Target sequence, an MmcQ/YjbR family DNA-binding protein from Alphaproteobacteria: MTLDDYNGFCASLPATNHVVQWGGAHVWKVGTKVFAIGGWDQGRQLFVTFKCSDIAYDVLKEQPGLRPAPYLASRGMKWIQRQTSQSMDDGALEDYLRESHRLVALKLTKQARKELGLGAS

Starting binder sequence, a nanobody: EVQLVESGGGLVQAGGSLRLFCAASGFTVSYHEMAWLRQAPGKRREWVALISVQGNTFYAKSVKDRFTISRDNAKNTVSLQMNSLKPEDTAIYFCAKSNITPETRSISWGQGTQVTVSS

The site on the target is mostly helical. One stretch, S53 to Q63, presents hydrophobic I55, V59 and L60. Another, S87 to L106, includes aromatic Y96 and charged D95, R98 and E99. Residues are numbered sequentially along each chain, without an antibody numbering scheme.

All structures and binding effects here are computed, and experiments would be needed to confirm them. Each mutant edits the parent sequence, meaning the best binder so far.

## Mutant 1

What happens with A35L in CDR1 and A96G in CDR3?

Prediction: The calculation disfavors the pair. Leucine rests against target I55 as alanine does, while glycine gives up a faint contact with it. Binder E33 also loses its hydrogen bond to target Y96. Either edit could be responsible.

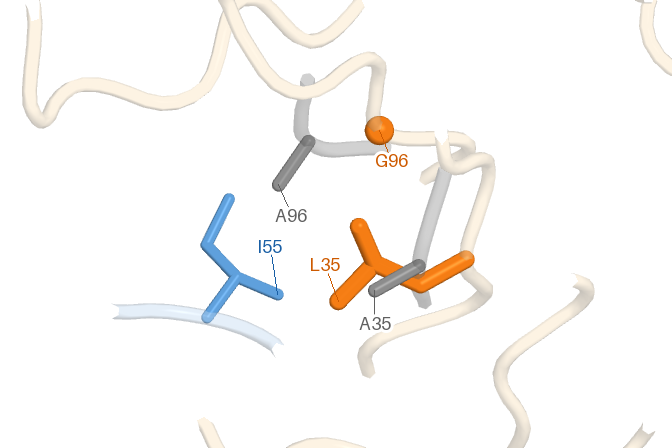
A35L and A96G near target I55, with old side chains gray, new ones orange and target residues blue. Throughout, dashed lines are the polar contacts of just the one model drawn; some don't hold up in repeat predictions, and the text doesn't count them.

## Mutant 2

How does the binder fare with E33S in CDR1 and I100W in CDR3?

Prediction: Together they are predicted to be severely damaging. In the parent sequence, E33 hydrogen-bonds to target S53 and Y96, and I100 lies against target L103. The mutant cannot be placed reliably, so its contacts are unknown.

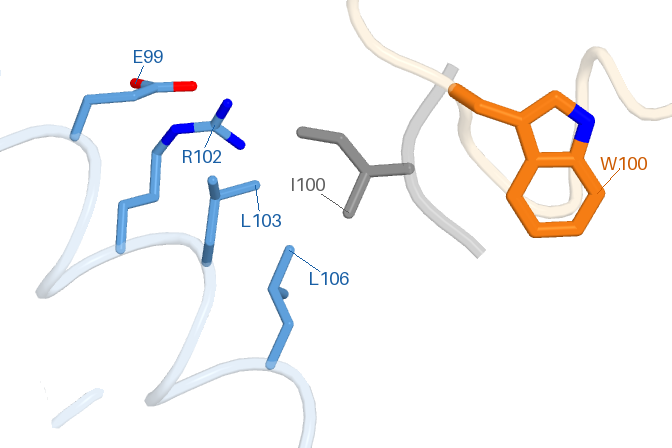
I100W, overlaid on the parent's pose, near target E99, R102, L103 and L106.

## Mutant 3

What follows from E33F with the CDR2 edit F58Y?

Prediction: This mutant is strongly disfavored by the calculation. It removes the hydrogen-bonding carboxylate of binder E33 and adds a hydroxyl to a ring that sits against target L60, Q63 and Y96. No dependable binding geometry emerges to show which matters.

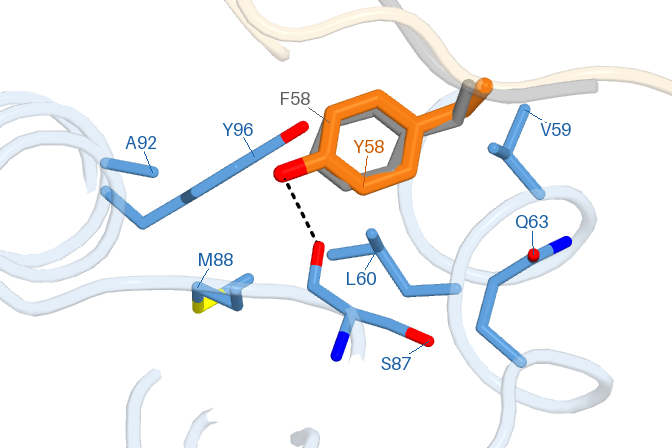
F58Y among target residues including L60, Q63 and Y96.

## Mutant 4

What does S98E do in CDR3?

Prediction: It is predicted to be highly advantageous and enters the parent sequence. Serine contacts only target I55, whereas glutamate reaches target S53, D54 and I55 and hydrogen-bonds to the backbone of the last two. Backbone NH groups at the start of a helix suit a carboxylate, which probably outweighs repulsion from target D54.

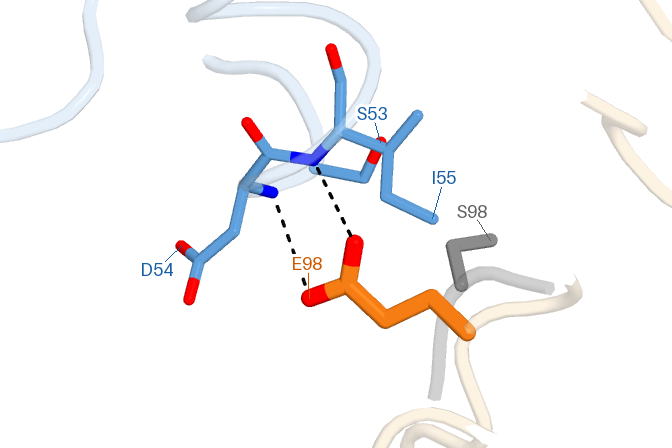
S98E beside target S53, D54 and I55.

## Mutant 5

How does A35V compare with the parent sequence?

Prediction: Valine is predicted to be tolerated, with no clear change, and the parent sequence keeps alanine. A glancing contact with target I55 becomes fuller, but the extra hydrophobic surface seems to earn little.

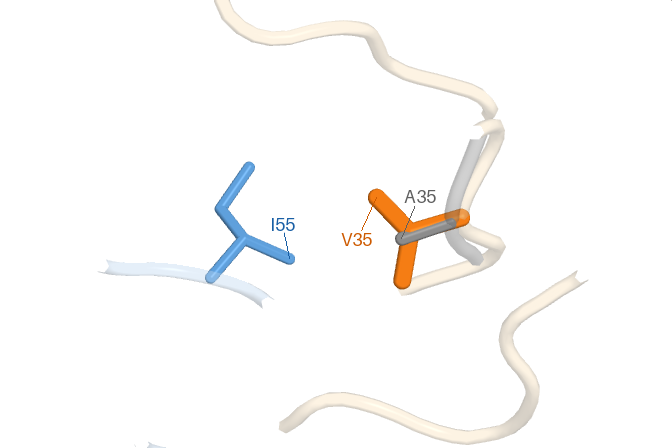
A35V next to target I55.

## Mutant 6

What is the effect of N56M in CDR2?

Prediction: The edit is disfavored by the calculation. Both side chains touch target A92, but methionine cannot reproduce asparagine's hydrogen bond to target D95. Losing touch with that aspartate is a plausible cause.

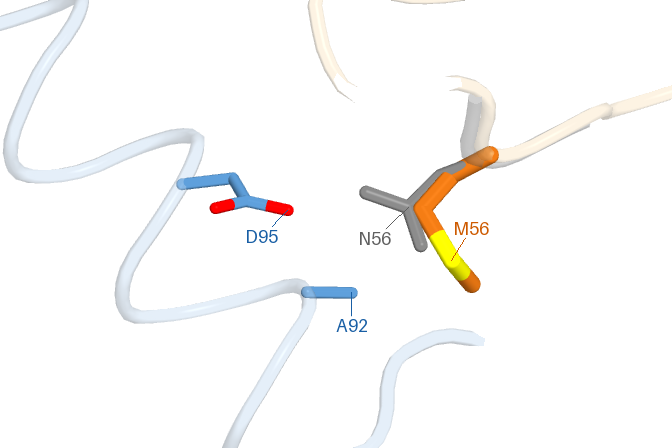
N56M near target A92 and D95.

## Mutant 7

What comes of H32N in CDR1 with Q54H in CDR2?

Prediction: The calculation favors this mutant, and both edits are carried forward. Histidine retains glutamine's contact with target D95 and adds target R98, although binder E33 loses its bond to target Y96. Binder position 32 makes no lasting contact in either form, so its contribution is unclear.

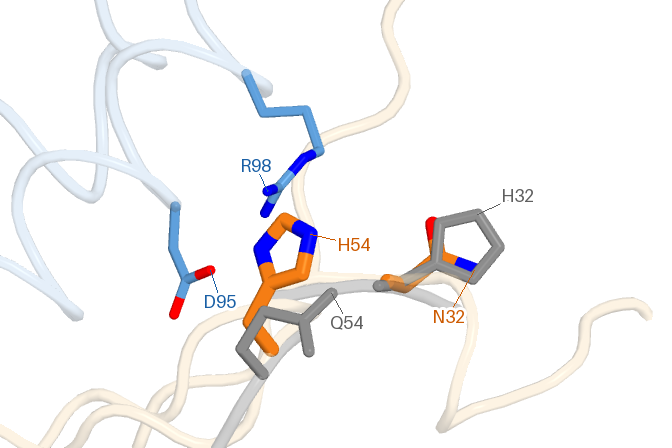
Q54H and H32N, shown with target D95 and R98.

## Mutant 8

What if E33D shortens the CDR1 acid?

Prediction: Aspartate is predicted to be damaging. Glutamate hydrogen-bonds to target S53, while its replacement only grazes target S53, A56 and Y96. Binder W47 also loses contact with target I55 and D58. Since the charge is unchanged, reach appears to matter.

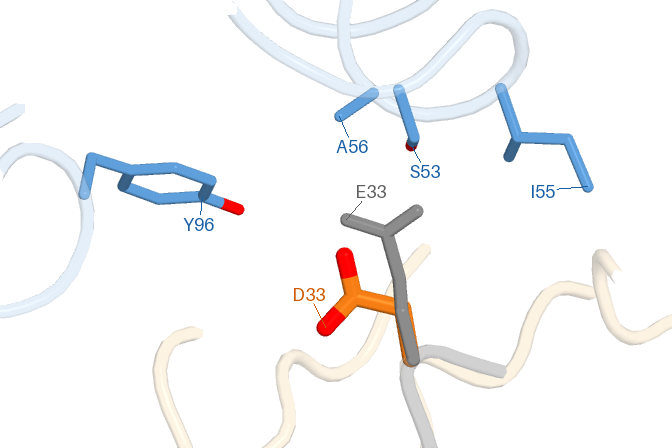
E33D near target S53, I55, A56 and Y96.

## Mutant 9

How do H54R and N56Y perform together in CDR2?

Prediction: They are predicted to be advantageous and join the parent sequence. Arginine keeps the contacts with target D95 and R98, despite the latter's like charge, and gains a backbone hydrogen bond to D95. Tyrosine trades asparagine's hydrogen bond for packing across target G91, A92 and D95. Binder S52 now bonds to D95 too, suggesting a better-seated loop, and binder E33 regains its bond to target Y96.

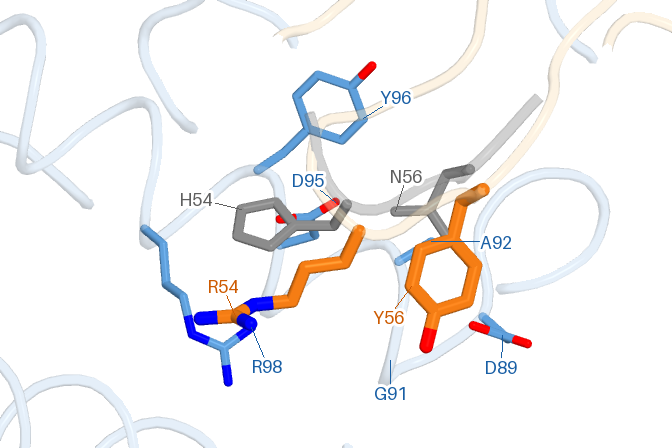
N56Y and H54R with target residues including G91, A92, D95 and R98.

## Mutant 10

What about R54Q and Y56I at the same positions?

Prediction: The calculation strongly disfavors them. Glutamine touches only target D95, and isoleucine only target A92. Hydrogen bonds from binder positions 52, 53 and 54 to D95 all disappear, which may explain the large penalty.

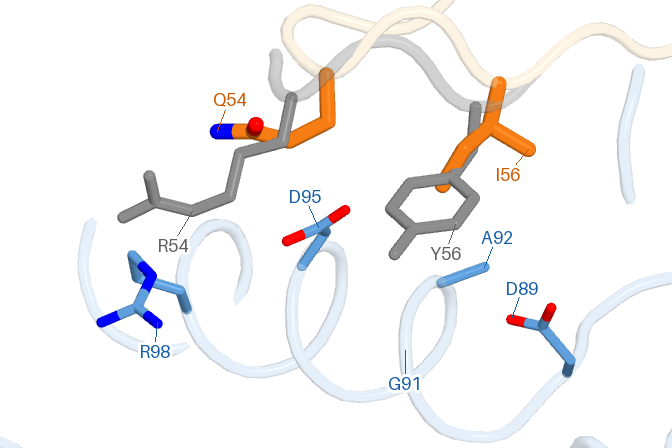
Y56I and R54Q near target D89, G91, A92, D95 and R98.

## Mutant 11

Where do the CDR2 edits L50Y and S52N leave the binder?

Prediction: This combination is predicted to be damaging. Tyrosine shifts leucine's contact from target L60 to I55 and bonds to target Y96, while asparagine preserves serine's contacts. The cost may lie nearby: binder E33 loses its bond to Y96, and binder V53 and R54 lose their backbone bonds to target D95.

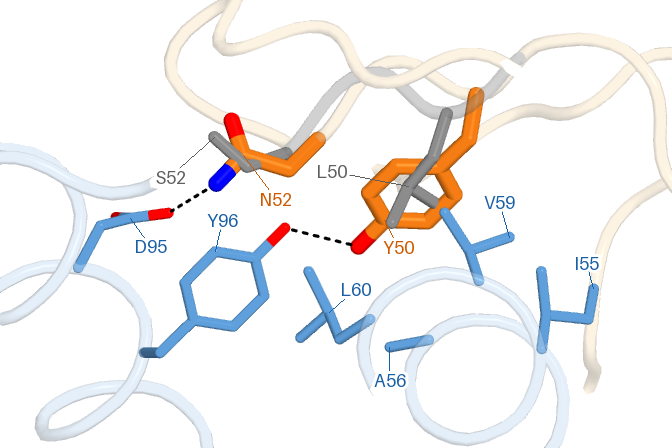
L50Y and S52N with target I55, A56, V59, L60, D95 and Y96.

## Mutant 12

What results when E33F accompanies I107L in CDR3?

Prediction: The pair is disfavored by the calculation. Phenylalanine lies against target Y96 and E99 but cannot make glutamate's hydrogen bonds to target S53 and Y96. Leucine merely brushes target I55, where isoleucine packs. Both losses could contribute.

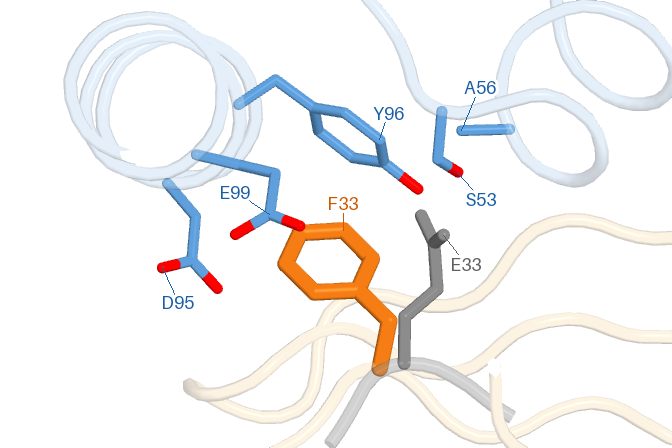
E33F near target S53, A56, D95, Y96 and E99.

## Mutant 13

How does the interface respond to A35E and S52F?

Prediction: These edits are predicted to be very damaging. Glutamate puts a charge against hydrophobic target I55, which alanine scarcely reaches. Phenylalanine contacts target D95, Y96 and E99 but forfeits serine's hydrogen bond to D95. Either could be a chemical mismatch.

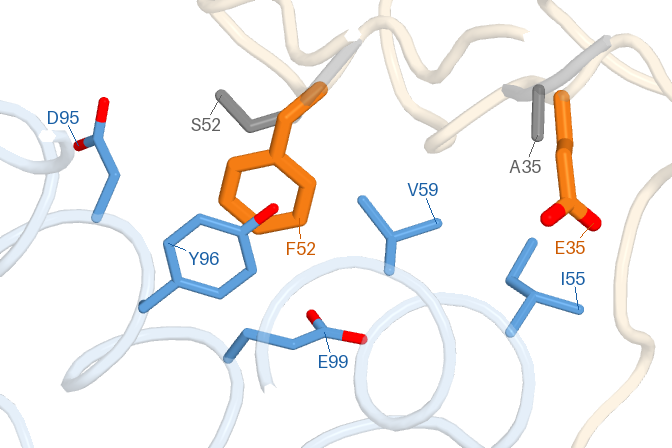
S52F and A35E with target I55, V59, D95, Y96 and E99.

## Mutant 14

What do E98H and I107K do to CDR3?

Prediction: The mutant is heavily disfavored by the calculation. Histidine still touches target S53 and I55 but lacks glutamate's bonds to the target backbone. Lysine abandons isoleucine's contact with I55. Losing polar and hydrophobic support together probably loosens the loop's hold.

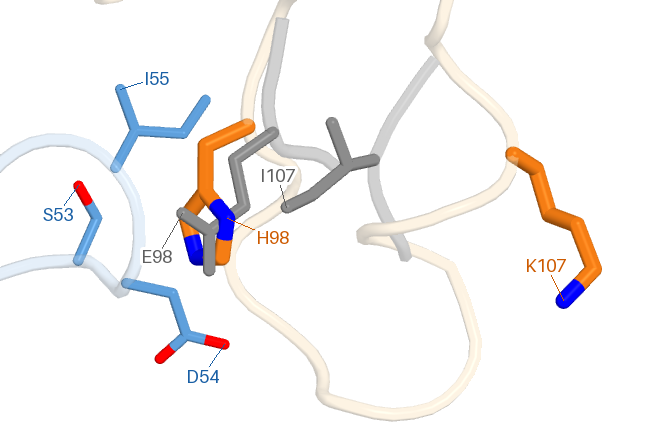
E98H and I107K near target S53, D54 and I55.

## Mutant 15

What happens when S52N is paired with V53K in CDR2?

Prediction: The calculation disfavors this pairing. Lysine forms a salt bridge with target E99 but also approaches positively charged target R102. Binder positions 52, 53 and 54 lose their hydrogen bonds to target D95, and the new bridge apparently does not compensate.

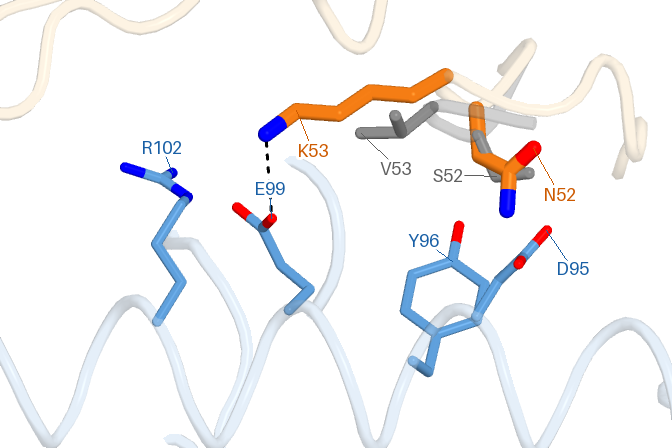
V53K and S52N beside target D95, Y96, E99 and R102.

## Mutant 16

What does the charge reversal R105E do in CDR3?

Prediction: It is predicted to be tolerated, leaving the design about level, and the parent sequence retains arginine. That arginine forms a salt bridge with target D54. Glutamate sits near the same acid but pairs with target K107, so one bridge may substitute for the other.

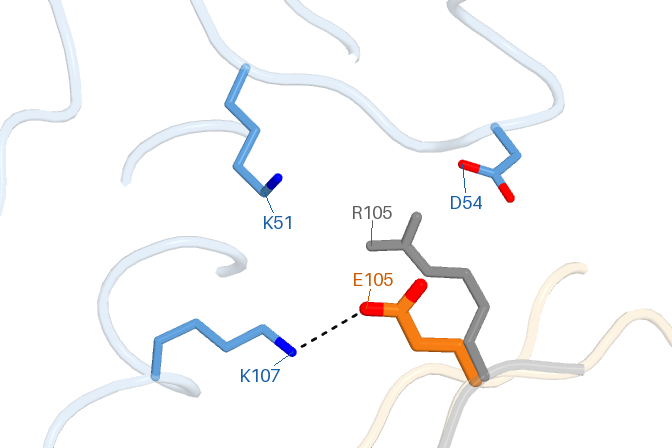
R105E near target K51, D54 and K107.

## Mutant 17

How does a binder with S52L and I100M fare?

Prediction: The change is predicted to be highly damaging. Methionine maintains isoleucine's contact with target L103. Leucine stays against target Y96 but cannot supply serine's bond to target D95, and binder V53 loses its backbone bond there too. These losses offer an explanation, though neither edit is tested alone.

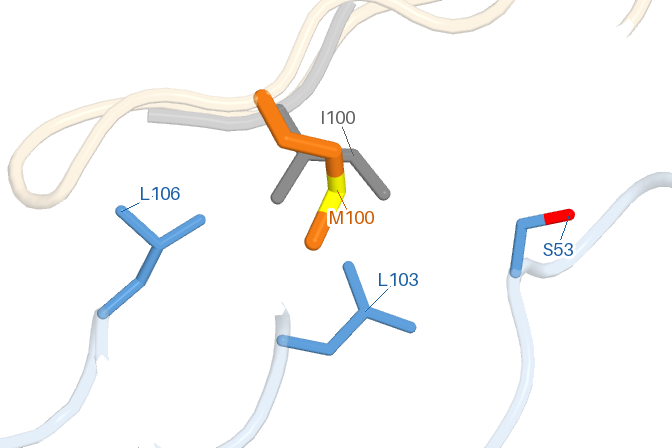
I100M with target S53, L103 and L106.

## Mutant 18

What is the effect of E33A with Y59M in CDR2?

Prediction: The calculation strongly disfavors the combination. Methionine keeps tyrosine's backbone hydrogen bond to target Q63, but alanine loses glutamate's bonds to target S53 and Y96. Binder E98 also stops packing against target S53 and D54, suggesting that the disturbance spreads.

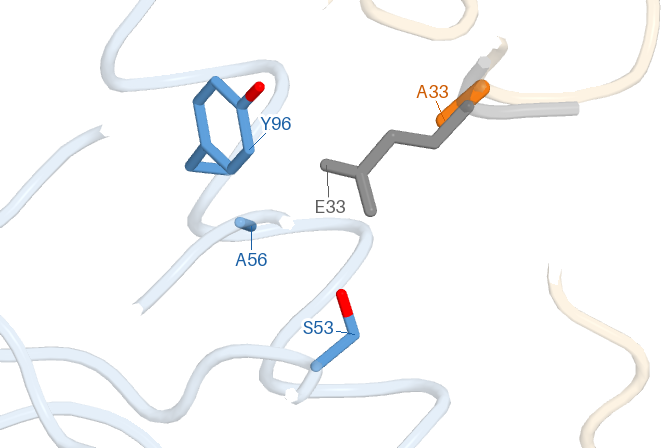
E33A near target S53, A56 and Y96.

## What this target wants

The best design overall carries H32N, Q54R, N56Y and S98E. It has a confidently modelled interface and is strongly favored over the starting binder by the calculation.

Final sequence: EVQLVESGGGLVQAGGSLRLFCAASGFTVSYNEMAWLRQAPGKRREWVALISVRGYTFYAKSVKDRFTISRDNAKNTVSLQMNSLKPEDTAIYFCAKENITPETRSISWGQGTQVTVSS

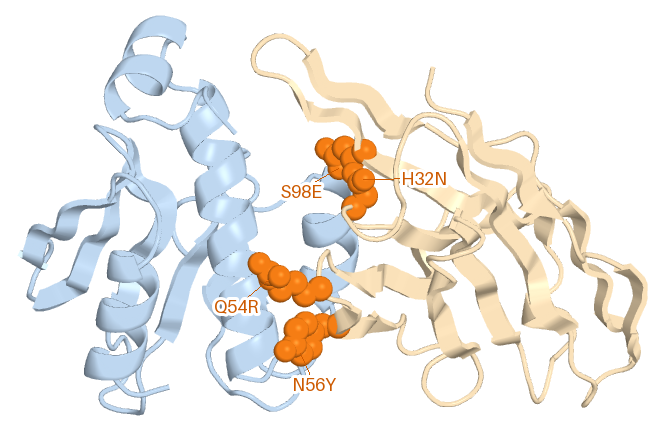
The whole final complex, with the target pale blue, the binder pale orange and side chains that differ from the start as orange spheres.

The predictions favor glutamate at binder positions 98 and 33, the first bonding to the backbone of target D54 and I55, the second reaching target S53 and Y96. Single edits support both choices. Around target D95, they favor a small hydrogen-bond donor at binder S52, backbone bonds from V53 and R54, and a broad aromatic side chain at Y56, although this evidence comes mostly from paired edits.

Hydrophobic contacts complete the modelled interface. Binder W47, L50, F58 and I107 cover the patch around target I55, V59 and L60, while binder I100 meets target L103. There is room for valine at binder position 35 and for either charge at 105.

The predictions argue against shortening E33 or removing either glutamate's carboxylate. They also disfavor combinations that enlarge S52, put charge at binder position 35 or 107, or trade the hydrogen bonds around target D95 for a lone salt bridge.